Target, the staphylococcal signal transduction protein TRAP (possibly a single domain of it): MFITEVAFSTNKENEDRLYNKAKKNLAELNDNVKGLIDAEVWTKSKADEVEYVIVSKWQEKKDFQTWVARPEHVEEHKEMNKKIKSGESEPSPFKKVLKQYSVVEF

Starting binder, a nanobody of 118 residues: QVQLVESGGGLVRPGGSLRLSCAASGSDLLLLLMGWYRQAPGKQRELVARIFLPGTTDYADSVKGRFTISRDNAKNAVYLQMNSLKPEDTAVYYCNAFFFFNEDTDYWGQGTQVTVSS

Predicted starting complex, target first:
Amino acid sequence: MFITEVAFSTNKENEDRLYNKAKKNLAELNDNVKGLIDAEVWTKSKADEVEYVIVSKWQEKKDFQTWVARPEHVEEHKEMNKKIKSGESEPSPFKKVLKQYSVVEF
Amino acid sequence: QVQLVESGGGLVRPGGSLRLSCAASGSDLLLLLMGWYRQAPGKQRELVARIFLPGTTDYADSVKGRFTISRDNAKNAVYLQMNSLKPEDTAVYYCNAFFFFNEDTDYWGQGTQVTVSS
Repeated sequence: MFITEVAFSTNKENEDRLYNKAKKNLAELNDNVKGLIDAEVWTKSKADEVEYVIVSKWQEKKDFQTWVARPEHVEEHKEMNKKIKSGESEPSPFKKVLKQYSVVEF
Repeated sequence: QVQLVESGGGLVRPGGSLRLSCAASGSDLLLLLMGWYRQAPGKQRELVARIFLPGTTDYADSVKGRFTISRDNAKNAVYLQMNSLKPEDTAVYYCNAFFFFNEDTDYWGQGTQVTVSS
């Protein structure tokens, strides 16, 4: 089994945007995703900062890799980056950290 | 910062072979798409081949059956095996990589020259 944590953090002024992003990302992790076992969102608040962590559990690492790197998803992100570079869209206000784990069996 | 370093270019006779290599330096990289582009003098840069993280590939029609792209995910590396080389394959070849969740733009290597000549 394989676990991913995608942590997004931002200032408190952007919390509503981050909440909506986490909600949308969780909705994409649904029953039709091959090899997905479970998904949930964790949150943590500090004085000046809020963090949302999208956690997903997979049967195998390759199931996550297939999902995240699907061609239509990659093309969508490349198009968004073009809009940011051209000034049509604002850059994301979120800092992102990815962590990946294998499940240990004792 | 991510850096891409290409190698393996050179001079080769028609019908010959070359293997291009590109490695990404950095920690905790998840490269969703890696590929090779080429630019001949006076021409626009064009896609040669690309490979997605799960291994799905896409090739320009002009290189299908002659070129093979592969990747080593543990090394964050991509390779282009170029067989049956023709004079029209002469170009600067650029490595390209697309990073997880697109917080950054595409990354490009400095280019490596491939010359196919008698």

The site on TRAP combined a helical stretch, from Lys61 to Asn81, with strand residues including Val6, Lys96 and Leu98. It offered hydrophobic side chains such as Phe64, Val68 and Val74 alongside the charges of Glu75 and Lys78, and all three CDR loops of the nanobody reached it. Residues are numbered sequentially along each chain, without an antibody numbering scheme.

All structures and binding effects described here were computed, and only experiments could confirm them. Each trial was made on, and compared with, the parent sequence, meaning the best design up to that point.

Trial 1 introduced Leu32Asp in CDR1, and the predicted effect was negative. The binder's leucine had rested against the target's Val68, Ala69 and Val74, whereas the variant could not be placed reliably on the target. Burying a carboxylate among nonpolar groups costs hydration without supplying a partner, which probably explains the decline.

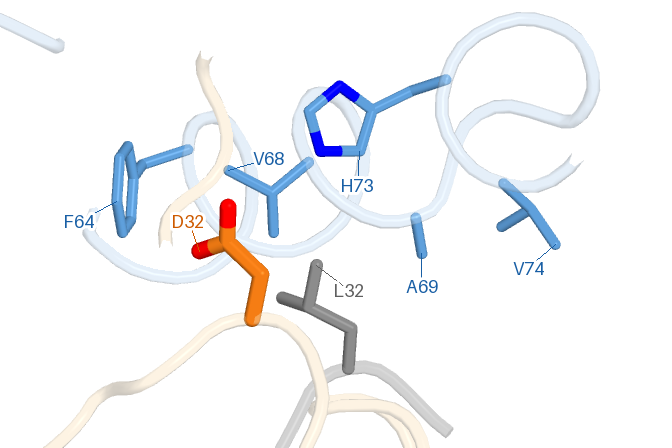
Leu32Asp beside the target's Val68, Ala69 and Val74, with the old side chain in gray, the new one in orange and target residues in blue. Throughout, dashed lines are the polar contacts of just the one model drawn; a bond that most other predictions lack is treated as absent in the text.

In trial 2, Phe100Trp in CDR3 was predicted to be tolerated, leaving the ranking about the same. Tryptophan preserved the phenylalanine's contacts with the target's Val68, Lys96 and Leu98, kept the backbone hydrogen bond to Lys96, and also reached Val6. The larger ring apparently fitted without adding a benefit, and the parent sequence was retained.

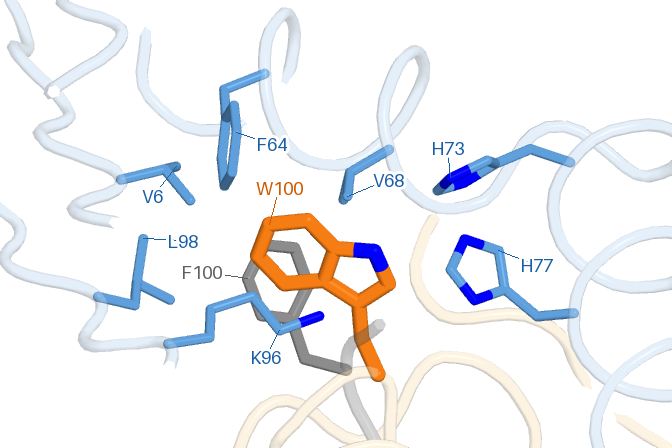
Phe100Trp among the target's Val6, Val68, Lys96 and Leu98.

Trial 3 combined Leu30Phe + Asp106Ile and ranked lower. In the binder, Leu30 of CDR1 had lain against the target's Phe64 and Leu98, while Asp106 of CDR3 had formed a salt bridge with the target's Lys78. No dependable binding geometry emerged for the variant. Crowding by the new ring and loss of the charge pair were both plausible causes, but could not be separated.

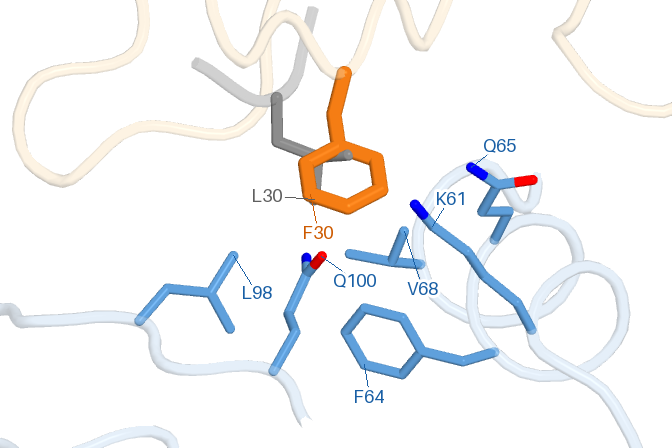
Leu30Phe near the target's Phe64, Gln65 and Leu98.

Pro54Gly in CDR2, tested in trial 4, was predicted to be advantageous. The binder's proline had sat against the target's Thr66 and Ala69, while glycine only grazed these residues and Gln65. Contacts alone did not explain the gain, although releasing proline's backbone constraint may have let the loop settle more comfortably. Gly54 entered the parent sequence.

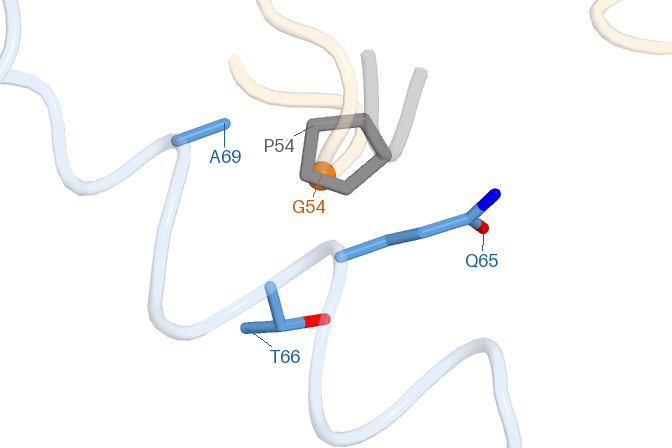
Pro54Gly beside the target's Gln65, Thr66 and Ala69.

Trial 5 applied Phe100Trp to this new parent, and the predicted effect was neutral. Here the binder's phenylalanine contacted the target's His73 and Lys96, while tryptophan met Val6, Val68, Lys96 and Leu98. The broader hydrophobic contact brought no evident advantage, so phenylalanine stayed.

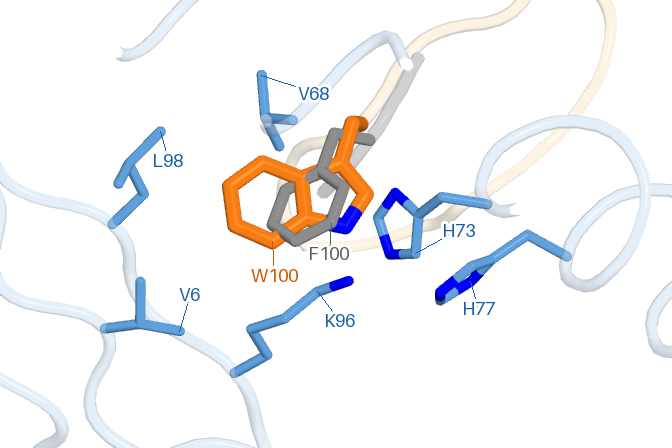
Phe100Trp with the target's Val6, Val68, His73, Lys96 and Leu98.

Thr56Ile + Asn102Asp, in trial 6, was predicted to be severely damaging. The binder's Thr56 in CDR2 had touched the target's Pro71, whereas Asn102 in CDR3 had no consistent partner. The variant's position on the target was uncertain. One mutation removed a hydroxyl group and the other added a negative charge near the binder's acidic Glu103 and Asp104, but neither could be singled out.

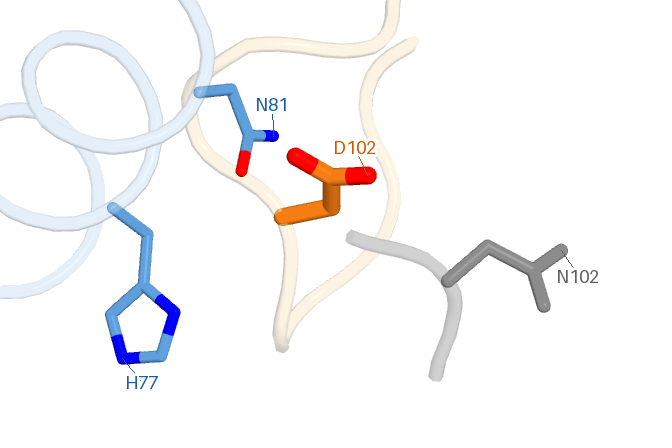
Asn102Asp near the target's His77 and Asn81, with the variant superimposed on the earlier design's pose.

In trial 7, Leu30Ile ranked far lower. The binder's leucine had nestled against the target's Phe64, Val68 and Leu98, and no convincing complex was obtained with isoleucine. The two residues are equal in size, but isoleucine branches closer to the backbone, a shape that may have fitted poorly with the loops of this particular parent.

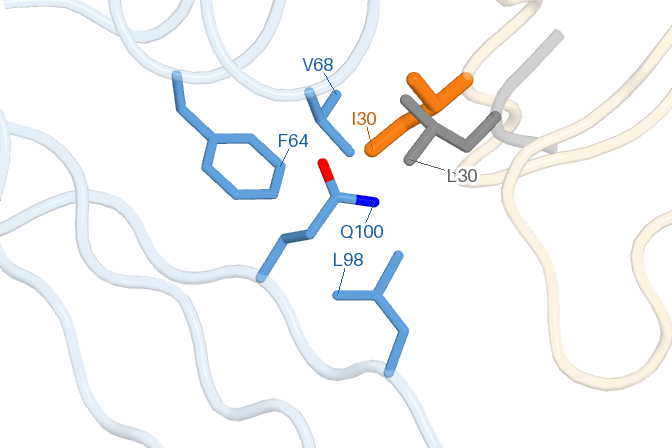
Leu30Ile beside the target's Phe64, Val68 and Leu98.

Trial 8 made the CDR3 mutation Phe98Leu, with a negative predicted effect. The binder's aromatic ring had covered the target's Val74, His77 and Lys78, but leucine only brushed these residues and Asn81. The binder's Leu32 also lost contact with Val74. New hydrogen bonds, from the binder's Asn96 to Lys78 and its Glu103 to His77, did not compensate, suggesting that this surface needed the broad face of a ring.

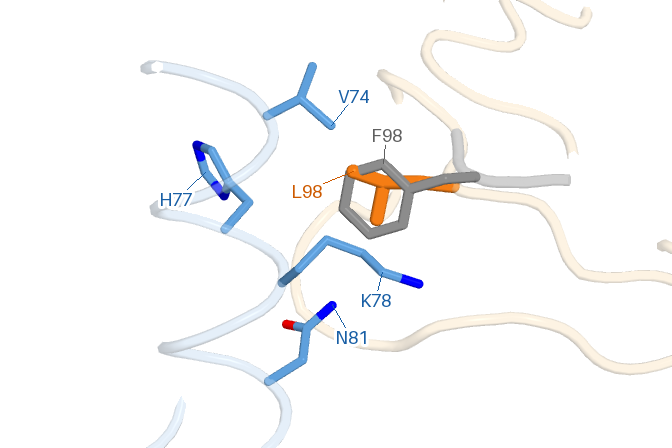
Phe98Leu facing the target's Val74, His77, Lys78 and Asn81.

Phe101Gly, also in CDR3, ranked higher in trial 9. The binder's phenylalanine had leaned on the target's Leu98, whereas glycine made a backbone hydrogen bond to the target's Lys96. The neighboring Asn102 gained contact with the target's Val97 and a hydrogen bond to the backbone of Leu98, and the binder's Leu30 now met the target's Gln65. Removing the ring probably allowed the loop to approach the strand closely enough for these polar interactions. Gly101 was carried forward.

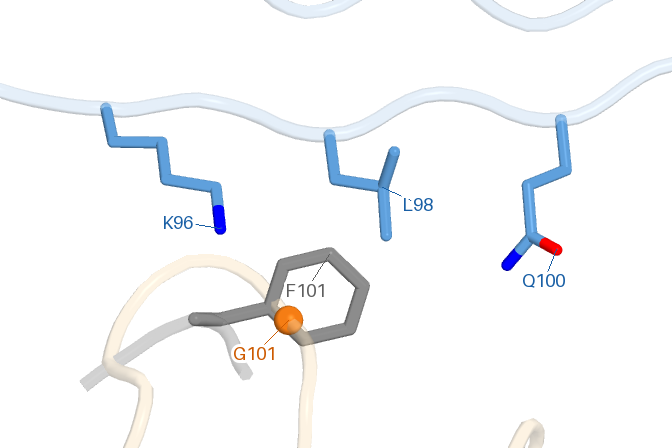
Phe101Gly alongside the target's Lys96, Leu98 and Gln100.

Trial 10 placed Phe100Trp next to the new glycine, and the ranking was essentially unchanged. Tryptophan kept the phenylalanine's contacts with the target's Val68, His73 and Leu98 and added His77. Meanwhile, the binder's Leu30, Asn102 and Asp104 lost their contacts with the target's Gln65, Val97 and His77, respectively. Gains and losses may have cancelled, and the mutation was not adopted.

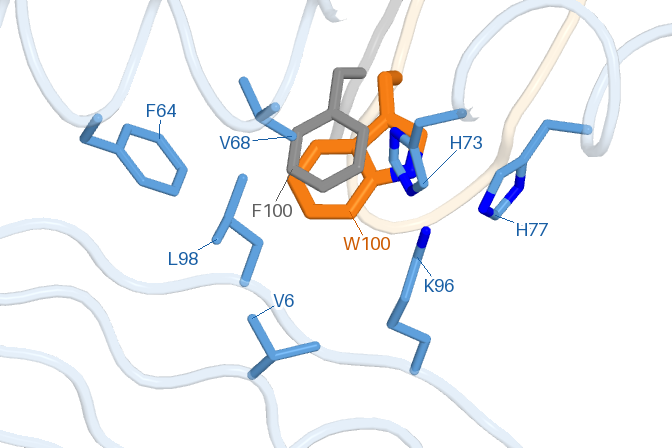
Phe100Trp among the target's Val68, His73, His77 and Leu98.

In trial 11, Leu30Ile + Leu53Ala had a positive predicted effect. The binder's Leu30 had touched only the target's Gln65, but isoleucine also engaged Phe64, Leu98 and Gln100. In CDR2, Ala53 kept the leucine's contact with Gln65 and gave up Ala69. The binder's Asp28 and Leu31 gained backbone hydrogen bonds to the target's Gln100 and Gln65, respectively, and its Thr56 met Pro71, although its Asp104 lost a contact with His77.

Both mutations joined the parent sequence, and neither could be credited alone. Since Leu30Ile had fared so poorly in trial 7, its fit probably depended on its surroundings, which now included Ala53 and Gly101.

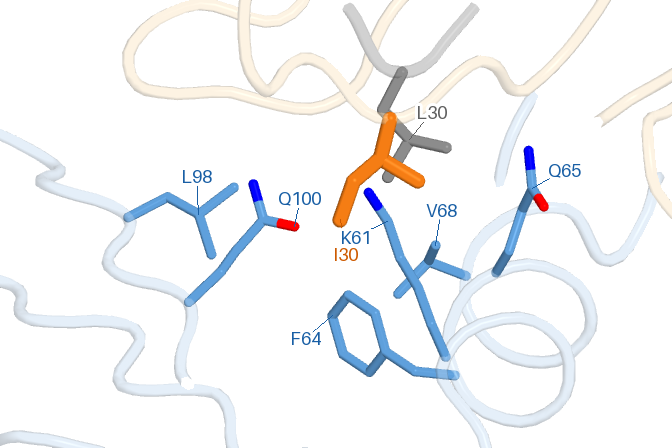
Leu30Ile beside the target's Phe64, Gln65, Leu98 and Gln100.

On this background, trial 12 tested Phe100Trp, which ranked lower. The binder's phenylalanine now lay against the target's Val6, Phe64, Lys96 and Leu98. Tryptophan kept Phe64 and Leu98 but exchanged Val6 and Lys96 for Val68, His73 and His77. A ring tolerated in earlier parents may have been too large for the rearranged interface, shifting from the strands toward the helical surface.

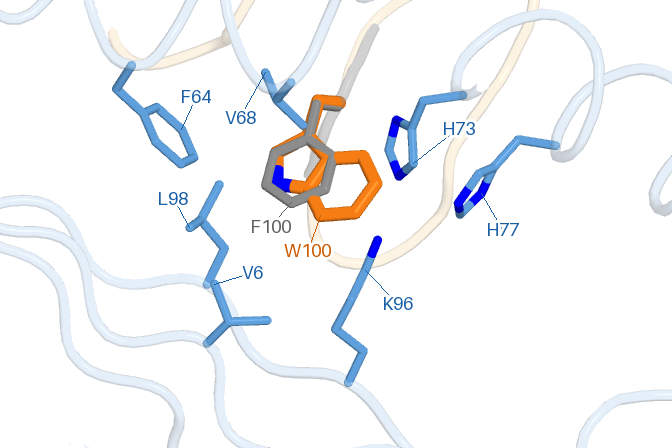
Phe100Trp amid the target's Val6, Phe64, Val68, His73, His77, Lys96 and Leu98.

Arg50Leu in CDR2 was predicted to be damaging in trial 13. The binder's arginine had formed a salt bridge with the target's Glu75, while leucine found no lasting contact. A shorter, uncharged side chain could not replace that pairing, the likely reason for the decline.

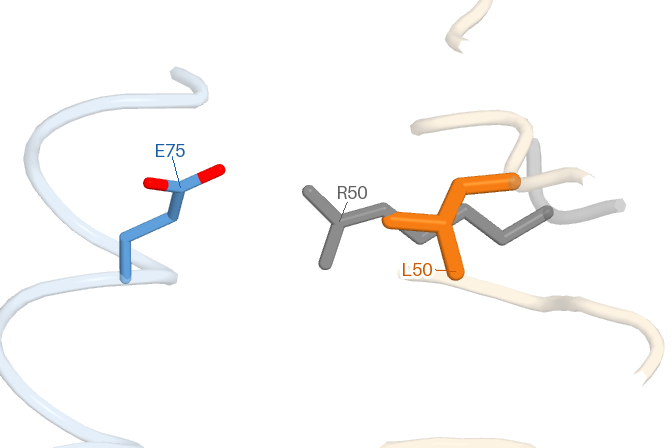
Arg50Leu opposite the target's Glu75.

Trial 14 introduced Asp104His in CDR3, and the predicted effect was strongly negative. The binder's aspartate had made a salt bridge with the target's Lys96, a hydrogen bond to His77 and a backbone hydrogen bond to Asn81. Histidine preserved the backbone bond but merely rested against His77, and the binder's Ile30 lost contact with the target's Leu98. The carboxylate thus appeared to anchor the loop between helix and strand, with consequences reaching CDR1.

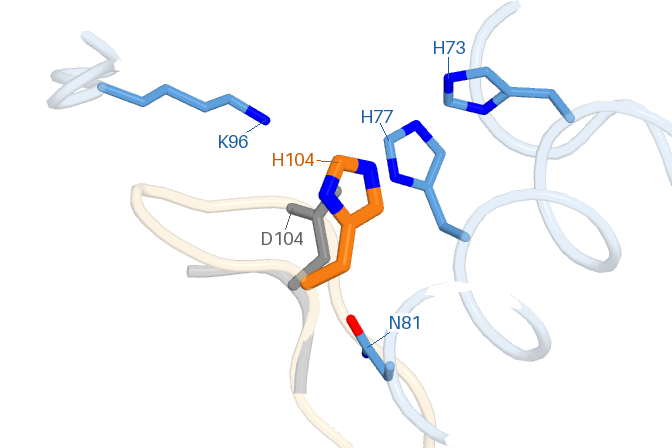
Asp104His near the target's His77, Asn81 and Lys96.

Thr56Ile + Phe100Trp ranked lower in trial 15. The binder's Ile56 touched the target's Pro71, as threonine had. Tryptophan retained the target's Val6, Phe64 and Leu98 and added Val68 and His73, but again lost Lys96. Because Phe100Trp alone had lowered the ranking of this parent, it could account for the result, leaving the isoleucine's contribution unclear.

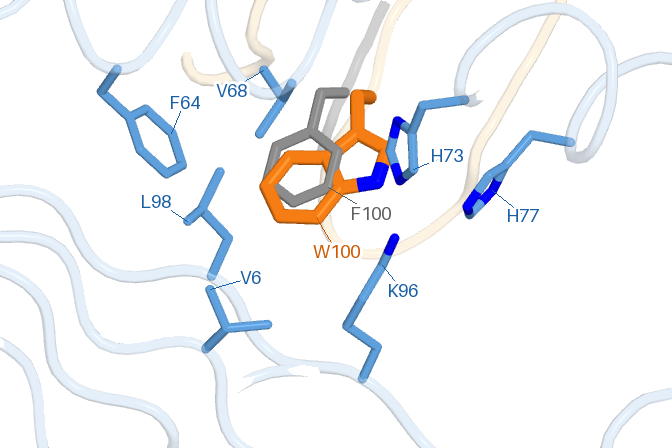
Phe100Trp with the target's Val6, Phe64, Val68, His73, Lys96 and Leu98.

In trial 16, Thr105Lys in CDR3 was predicted to be tolerated, with no appreciable change in rank. The binder's threonine had no regular partner, and lysine only skimmed the target's Asn81. This position probably lay at the margin of the interface, and the mutation was not kept.

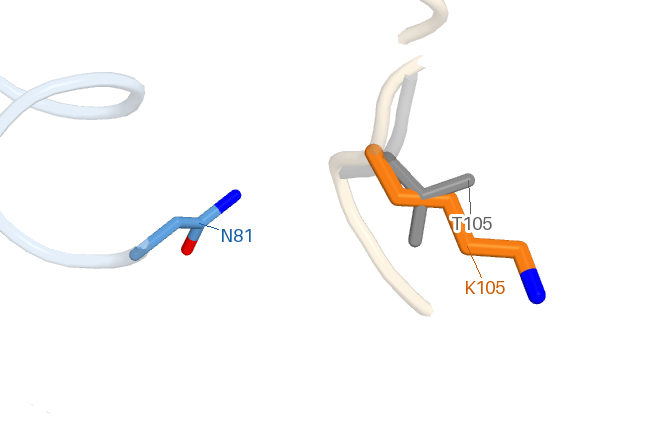
Thr105Lys near the target's Asn81.

The best design was therefore the parent sequence established in trial 11, carrying Leu30Ile + Leu53Ala + Pro54Gly + Phe101Gly. It ranked far higher than the starting nanobody, and its interface was predicted with confidence.

Final binder: QVQLVESGGGLVRPGGSLRLSCAASGSDLILLLMGWYRQAPGKQRELVARIFAGGTTDYADSVKGRFTISRDNAKNAVYLQMNSLKPEDTAVYYCNAFFFGNEDTDYWGQGTQVTVSS

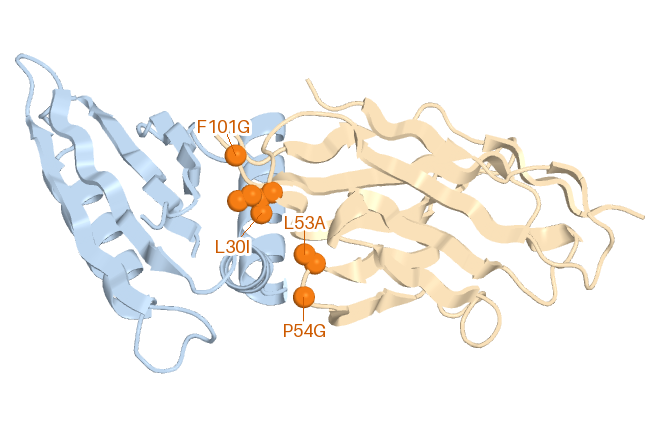
The whole final complex, with the target in pale blue, the binder in pale orange and side chains that differ from the start as orange spheres.

Taken together, the predictions favored a hydrophobic center of well-matched shape. In the binder, this meant nonpolar Leu32 against the target's Val68, Ala69 and Val74, aromatic Phe98 over the target's Val74, His77 and Lys78, and Phe100 against the target's Val6, Phe64, Lys96 and Leu98. Around it, they favored complementary charges, with the binder's Arg50 facing Glu75 and its Asp104 facing Lys96 and His77. The binder's Asp106 also paired with Lys78, although it was never tested alone.

Small residues were preferred at binder positions 54 and 101, where Gly101 and the adjacent Asn102 hydrogen-bonded to the target's strand. Ile30 was favored only in a design that also carried Ala53 and Gly101. The predictions argued against putting a charge at binder position 32, shrinking the ring at 98, or removing the charges at 50 and 104, and enlarging Phe100 to tryptophan was neutral at best.